Scientist: The target is small ribosomal subunit protein uS7, and the binder is a 70-residue helical minibinder.

Target sequence: MSRRKQAKKRDVLPDSKFNDIIVTKFINGLMVDGKKSVAENIFYSAIEEIEKETNESGYEIFKRAMENVKPQVEVRSRRIGGATYQVPVEVRKERQQTLAIRWLVKYTRDRKEYGMILKLKKELIAAANNEGGSIKKKDDTYKMAEANRAFAHYKW

Starting binder: DIEKIKEIIAELAEAAKKSKSEKEAVESLKSHAAELKRRYPGYEVATKFLLQFAIAKVREIAKERKKREQ

Structure prediction before any mutation:
């Protein structure tokens, strides 16, 4: 093992069911008012409901949803010469995971179905199939980056 | 799809060129962008983004013309 020892903030522990740090990070992103057991129930119940609906591993669908939502490009504000511009930038791998969690949680909450378990089930299944609000956010971001590049080369 | 983005840019540019003034150009751009959002579902955000760039370009051109006329 590497001697890579640093005074870093301690990362989260793997979850107890899948032994996966990403699951714990996702549950933490779901958490409201420090109510971790509520967020855990939402996540694990949604995984079970996914398995019932799809006849596939709900954990594998979650991993596929996460991978599909991870953006390689995002748009950030940048000040140049006193003006603010929206420019596309590459996303580091660690931030790709963070953005994927953030978008999946946000667009789960934005869904109109009743109850967080159903919302999360539907968003994860949709994202695993490259659909849903999280994927739309990623696609819009890529279209903005593409638009920025195309506009810069257009002769007015 | 890049082809739809190119079409949106071209229509916005043409609308700006047909206008007689900066104010008329900006209003025409806004009108065309609203129609383009309806015409190209899934490109609403890209169209909004391109509208902001087109307006900025129109204002830049008008400012440069004013400088040369002085």
């Amino acid at each position: 093992m590497s001697r890579r020892k640093q005074a870093k903030k301690r990362d989260v522990l793997p979850d107890s069911k899948f032994n996966d740090i990403i699951v714990t990070k996702f549950i933490n992103g779901l958490m409201v008012d420090g109510k971790k057991s509520v967020a855990e129930n939402i996540f694990y119940s949604a995984i079970e409901e996914i398995e019932k609906e799809t006849n596939e591993s709900g954990y594998e669908i979650f991993k596929r949803a996460m991978e599909n939502v991870k953006p390689q490009v995002e748009v950030r504000s940048r000040r140049i010469g006193g003006a603010t511009y929206q420019v596309p930038v590459e996303v580091r791998k660690e931030r790709q995971q963070t953005l994927a969690i953030r978008w999946l949680v946000k667009y789960t909450r934005d869904r109109k179905e009743y109850g967080m378990i159903l919302k999360l089930k539907k968003e994860l299944i949709a994202a695993a199939n490259n659909e849903g609000g999280s994927i739309k956010k990623k696609d819009d971001t890529y279209k903005m980056a593409e638009a920025n590049r195309a506009f810069a080369h257009y002769k007015w | 799809d890049i082809e739809k983005i190119k079409e949106i840019i071209a229509e916005l540019a043409e609308a700006a060129k047909k206008s007689k003034s900066e104010k008329e150009a900006v209003e025409s751009l806004k009108s065309h962008a609203a129609e383009l959002k309806r015409r190209y579902p899934g490109y609403e955000v890209a169209t909004k983004f391109l509208l902001q760039f087109a307006i900025a370009k129109v204002r830049e051109i008008a400012k440069e013309r004013k400088k040369r006329e002085q």

Where do they meet?

Colleague: Mainly along the target's last helix and tail, from Asp140 to Trp156. The binder's first helix lies against Ala150, Phe151, Tyr154 and Trp156, its third helix reaches from Asp140 and Met144 to Trp156, and a loop meets Lys143. All structures and outcomes here are computed, not measured. Residues numbered above 70 are the target's, and each variant is compared with the baseline, the best binder so far.

Scientist: In which direction does p.Lys17Ile/p.Tyr43Gly/p.Val45Arg push binding?

Colleague: Sharply downward, in the prediction. Binder Tyr43 rests on target Lys143, Val45 on Asp140 and Met144, and Lys17 grazes Trp156. The variant has no reliable placement. Losing a ring or crowding in an arginine could be responsible, but the swaps can't be separated.

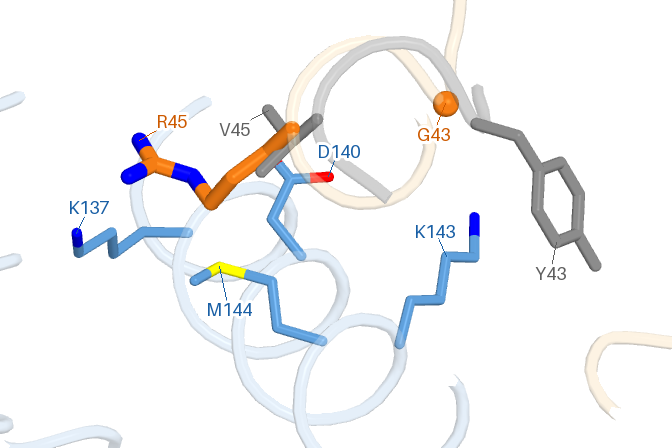
Swaps p.Val45Arg/p.Tyr43Gly overlaid on the earlier pose, with old side chains gray, new ones orange, and target Asp140, Lys143 and Met144 blue. Here and below, any dashes link polar atoms that lie close in one sampled model; the text follows the consensus of the predictions, so the two can differ.

Scientist: Should p.Ala10Glu bind worse than the baseline?

Colleague: No, it is predicted to bind about the same. In the first helix, alanine only brushes target Tyr154, while the longer glutamate lies against it. That brings no evident benefit, so Ala10 stays.

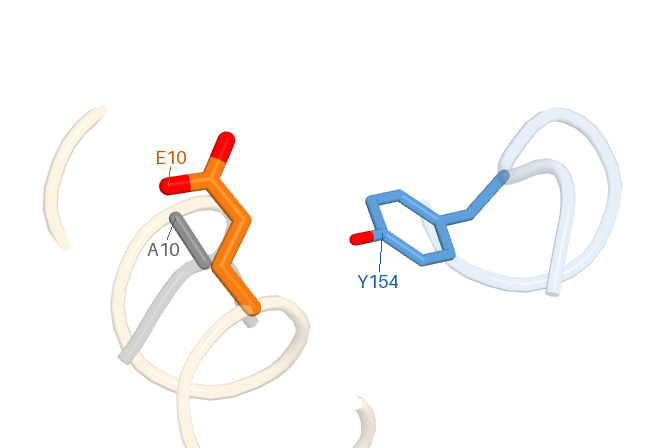
Swap p.Ala10Glu beside target Tyr154.

Scientist: Can I order p.Asp1Ser without worrying about losing binding?

Colleague: Yes, predicted binding improves, and this becomes the baseline. Either residue at the binder's tip only skims target Glu146, so contacts don't explain the gain. Removing a negative charge near that glutamate may ease repulsion.

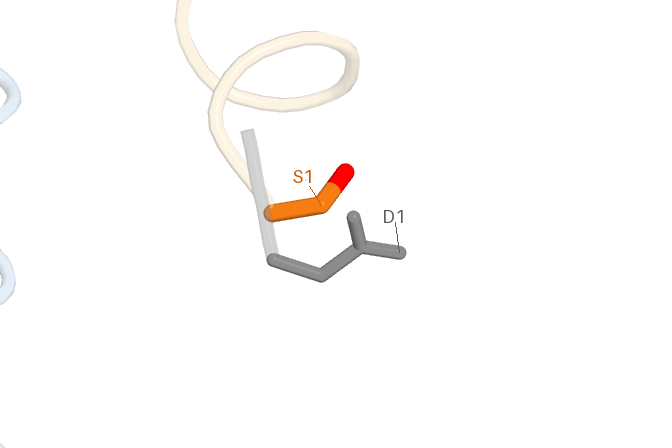
Swap p.Asp1Ser, with no target residue near enough to draw.

Scientist: Were the binder to carry p.Ile9Trp/p.Val45Asn/p.Phe49Tyr, how would it fare?

Colleague: Far worse, by prediction. Binder Ile9 sits against target Ala150, Phe151 and Tyr154, Val45 against Asp140 and Met144, and Phe49 against Gln86, Met144 and Asn148. No dependable complex emerges afterward. Added bulk or polarity may spoil these snug contacts.

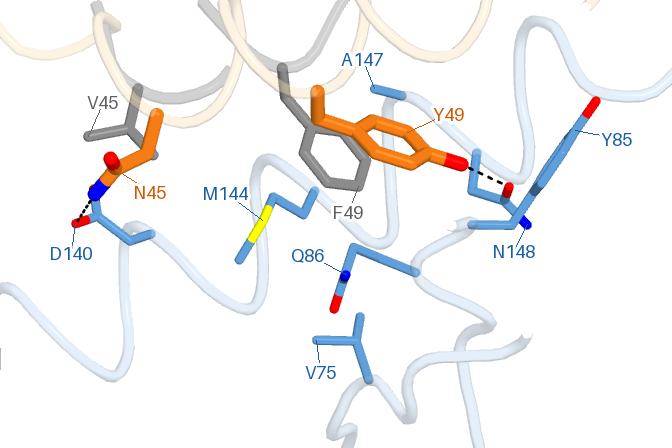
Swaps p.Phe49Tyr/p.Val45Asn near target Gln86, Asp140, Met144 and Asn148.

Scientist: Which way does p.Ile2Leu/p.Phe49Leu/p.Phe53Gln move binding?

Colleague: Steeply down, as modelled. Binder Ile2 is peripheral, but the two third-helix phenylalanines together cover target Gln86, Met144, Asn148 and Phe151. The variant's position is uncertain. Removing both rings plausibly strips away too much nonpolar surface.

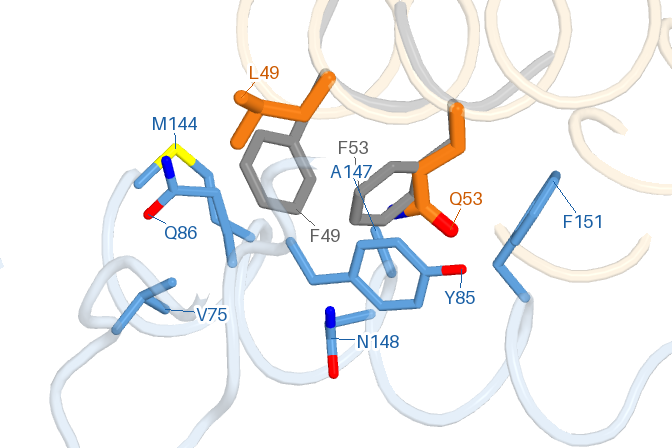
Swaps p.Phe53Gln/p.Phe49Leu overlaid on the earlier pose, near target Gln86, Met144, Asn148 and Phe151.

Scientist: We're deciding what to keep, so should p.Val45Pro/p.Phe53Gln bind worse than the baseline?

Colleague: Yes, it is expected to be far worse. Binder Val45 contacts target Asp140 and Met144, and Phe53 contacts Asn148 and Phe151, but their replacements can't be placed with confidence. Proline constrains the backbone and glutamine is polar, and either might contribute.

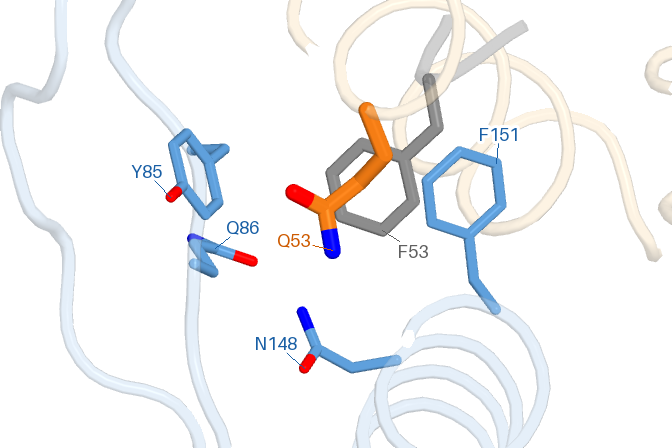
Swap p.Phe53Gln near target Asn148 and Phe151.

Scientist: Is p.Ala10Ser/p.Ala13His safe to order?

Colleague: Yes, computed binding improves, and both swaps join the baseline. Ser10, like alanine, hardly reaches target Tyr154. His13 keeps alanine's packing against Tyr154 and Trp156, and adds hydrogen bonds to Tyr154 and the Trp156 backbone. That suggests histidine matters more, although the swaps come together.

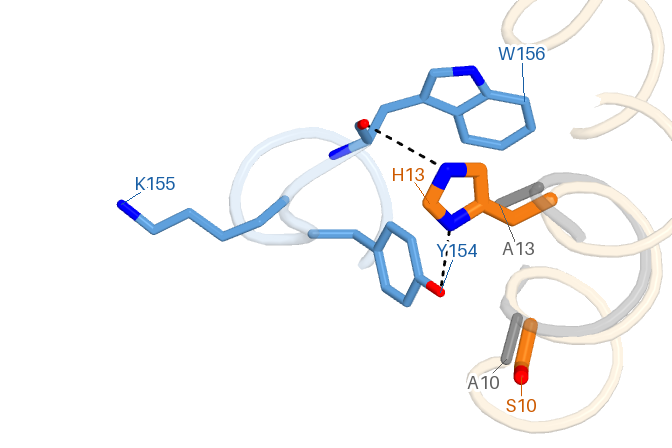
Swaps p.Ala13His/p.Ala10Ser beside target Tyr154, Lys155 and Trp156.

Scientist: How would a binder carrying p.Ile2Leu/p.Ser10Ala/p.Lys67Arg fare?

Colleague: Likely on par, the predictions say, so the baseline stands. Where binder Ile2 grazes target Glu146, Leu2 settles against it and makes a backbone hydrogen bond. Position 10 stays marginal, and neither residue at 67 has a lasting target contact. Ser10 seems dispensable, unless the effects cancel.

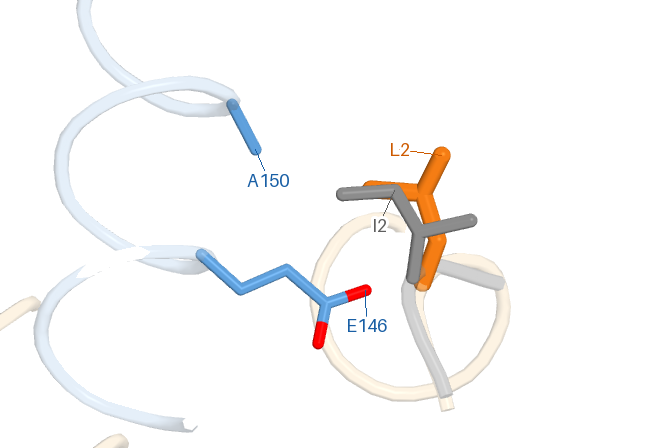
Swap p.Ile2Leu near target Glu146 and Ala150.

Scientist: In which direction does p.Phe49Asp push binding?

Colleague: Far downward, by prediction. The binder's ring lies on target Gln86 and Met144, and with aspartate there is no trustworthy bound arrangement. This lone swap suggests the patch needs nonpolar cover: aspartate is short, and its charge is costly to remove from water.

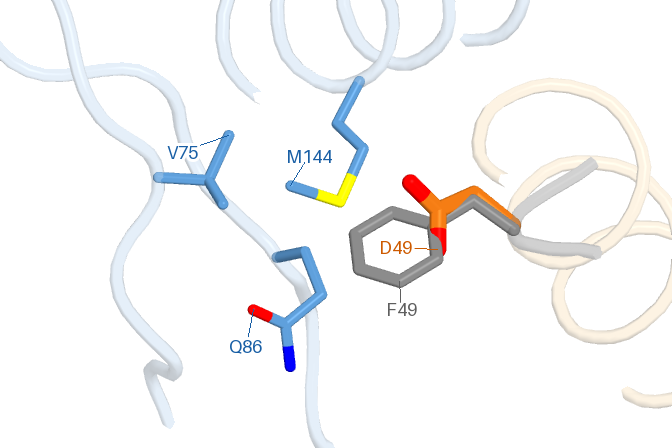
Swap p.Phe49Asp overlaid on the earlier pose, near target Val75, Gln86 and Met144.

Scientist: Should p.Ile2Leu/p.Val45Pro bind worse than the baseline?

Colleague: Yes, modelled binding is worse. Binder Leu2 again makes its backbone hydrogen bond to target Glu146, but Pro45 touches only Asp140, whereas valine also reaches Met144. Proline is the likelier cause, since Leu2 also appears in a variant that holds steady.

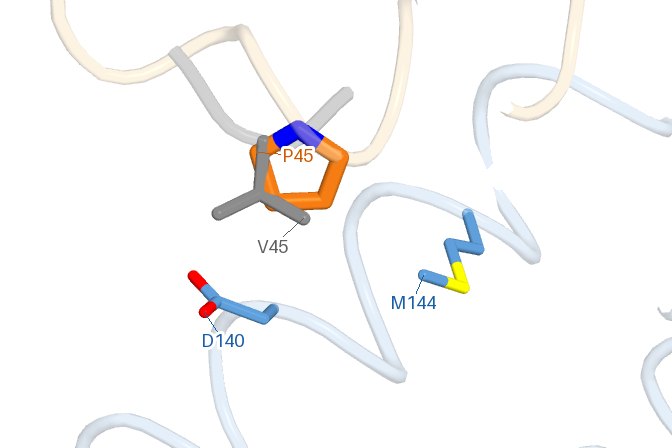
Swap p.Val45Pro beside target Asp140 and Met144.

Scientist: Can I order p.Ser1Gly/p.Val45Ile/p.Leu50Val without losing binding?

Colleague: No, binding is predicted to drop. Position 1 still skims target Glu146, but Ile45 loses Met144, and the shorter Val50 keeps Phe151 while losing Ala147. Binder Tyr43 and Ala46 also leave Lys143, though Ile2 gains packing on Ala150 and Ile9 on Trp156. Together, these conservative swaps seem to shift how the binder sits.

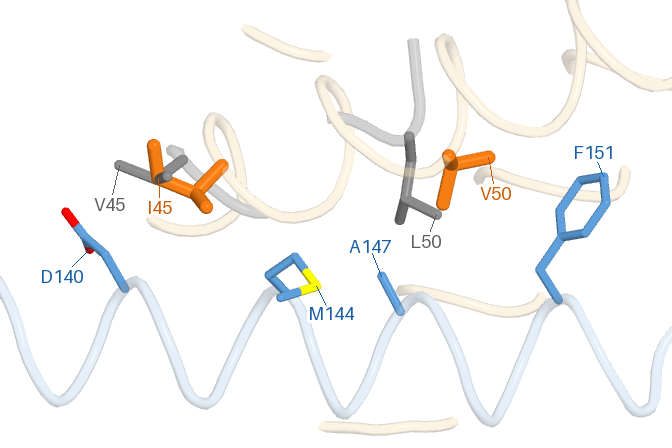
Swaps p.Val45Ile/p.Leu50Val near target Asp140, Met144, Ala147 and Phe151.

Scientist: Were the binder to carry p.Ala54Ser, how would it do?

Colleague: About as well as the baseline, as computed, so Ala54 stays. Both side chains rest against target Trp156 from the third helix. Serine is apparently small enough to fit, with no evident gain from its hydroxyl.

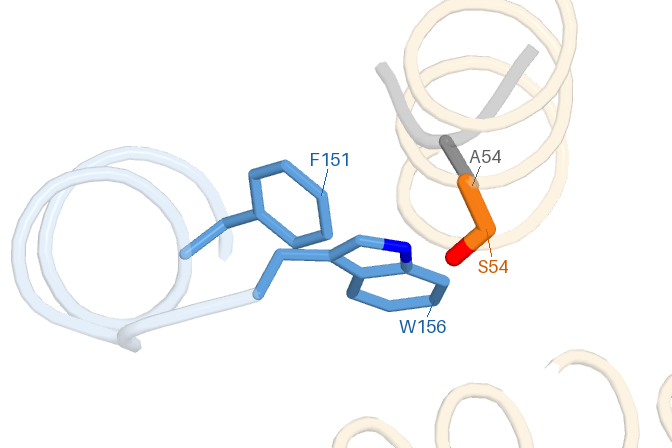
Swap p.Ala54Ser near target Phe151 and Trp156.

Scientist: Which way does p.His13Met push binding?

Colleague: Downward, in the prediction. Methionine lies against target Phe151, Tyr154 and Trp156, but lacks histidine's hydrogen bonds. Binder Lys17 and Ile61 pick up Trp156 while Ala54 loses it. Greasy contact apparently can't replace those polar bonds to the tail, so His13 stays.

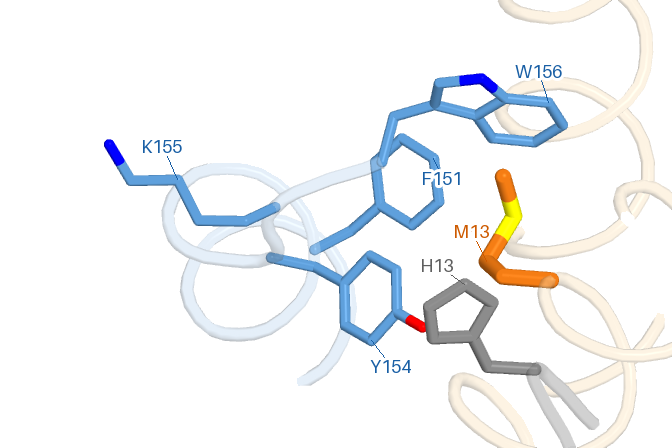
Swap p.His13Met beside target Phe151, Tyr154 and Trp156.

Scientist: Should p.Val45Pro alone bind worse than the baseline?

Colleague: Yes, it is predicted to be worse. Here proline keeps valine's contacts with target Asp140 and Met144, and binder Gln52 gains one with Tyr85, so the contacts don't explain the loss. Proline's rigid backbone may subtly alter the start of the third helix.

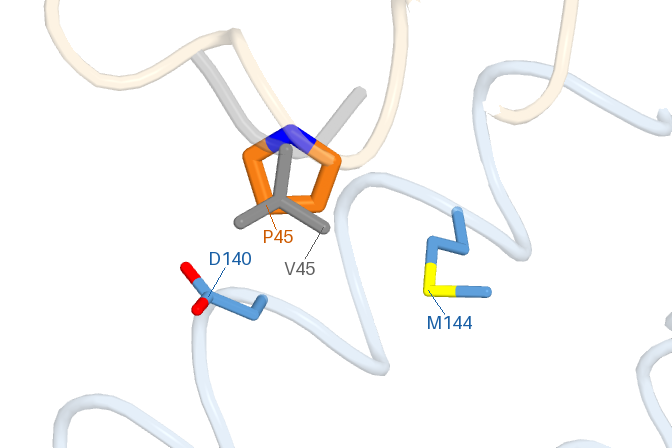
Swap p.Val45Pro with target Asp140 and Met144.

Scientist: Could I order p.Ile2Leu/p.Phe53Ala/p.Ile61Val without worrying about binding?

Colleague: Yes, binding is expected to improve, and all three enter the baseline. Leu2 gains packing and a backbone hydrogen bond with target Glu146. Ala53 gives up Asn148 but keeps Phe151, Val61 loses a faint touch on Trp156, and binder Phe49 now reaches Ala147. Less bulk at 53 may let the helix settle, but no swap can take sole credit.

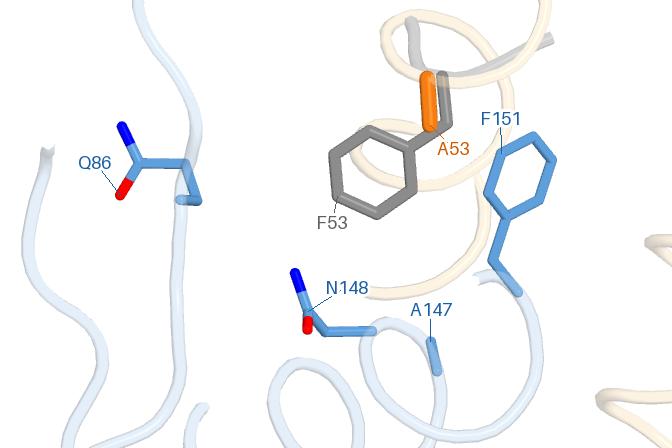
Swap p.Phe53Ala near target Ala147, Asn148 and Phe151.

Scientist: How would the binder fare with p.Tyr43Phe/p.Val45Pro?

Colleague: Far worse, as modelled. Phe43 still meets target Lys143, and Pro45 still meets Asp140 and Met144. Elsewhere, though, binder His13 loses its hydrogen bond to Tyr154, and Phe49 leaves Met144. The disturbance seems to spread across the interface. Proline is unfavorable alone, and the missing hydroxyl's share is unknown.

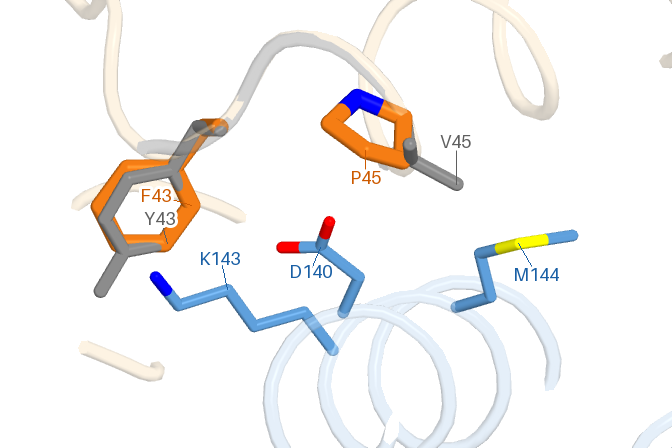
Swaps p.Val45Pro/p.Tyr43Phe near target Asp140, Lys143 and Met144.

Scientist: In which direction does p.Tyr43Leu/p.Leu50Met/p.Lys57Met push binding?

Colleague: Strongly downward, by prediction. Binder Tyr43 covers target Lys143, Leu50 covers Ala147 and Phe151, and Lys57 lies along Phe151 and Trp156. The variant finds no convincing placement, so the cause is unresolved. All the replacements are hydrophobic, which suggests that greasiness alone isn't enough.

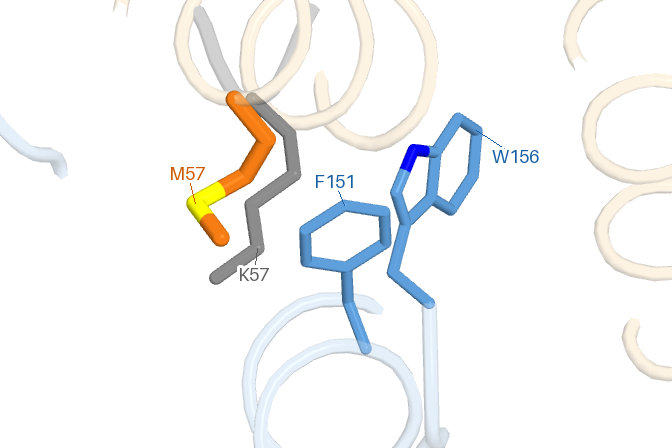
Swap p.Lys57Met overlaid on the earlier pose, near target Phe151 and Trp156.

Scientist: Which design comes out best overall?

Colleague: The one carrying p.Asp1Ser/p.Ile2Leu/p.Ala10Ser/p.Ala13His/p.Phe53Ala/p.Ile61Val. It is predicted to bind far better than the starting binder, with a confidently modelled interface.

Final binder: SLEKIKEIISELHEAAKKSKSEKEAVESLKSHAAELKRRYPGYEVATKFLLQAAIAKVREVAKERKKREQ

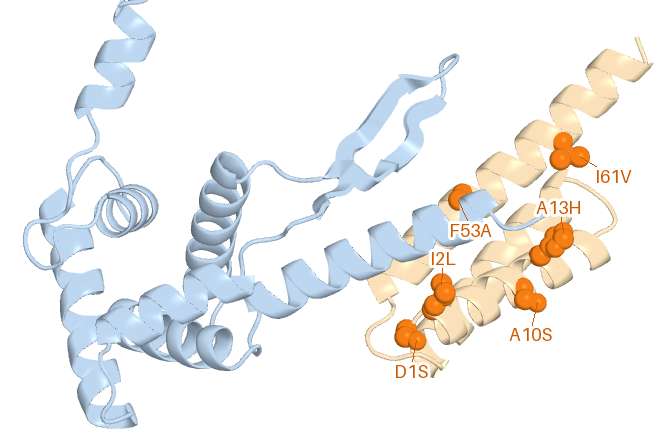
The whole final complex, with the target pale blue, the binder pale orange, and side chains that differ from the start as orange spheres.

Scientist: So what does this target want from a binder?

Colleague: The predictions favor a closely fitted nonpolar face with hydrogen bonds at its edges. The clearest preferences are histidine at binder position 13, bonding to target Tyr154 and the Trp156 backbone, valine at 45 against Asp140 and Met144, and a large nonpolar side chain like Phe49 over Gln86 and Met144. An uncharged serine is favored over aspartate at position 1.

Binder Ile9, Tyr43, Leu50 and Lys57 look worth keeping, though that evidence comes only from combined swaps. Alanine at 53 does well alongside Leu2 and Val61, and positions 10 and 54 tolerate some change. The predictions argue against aspartate at 49, proline at 45, and trading His13's hydrogen bonds for nonpolar contact alone.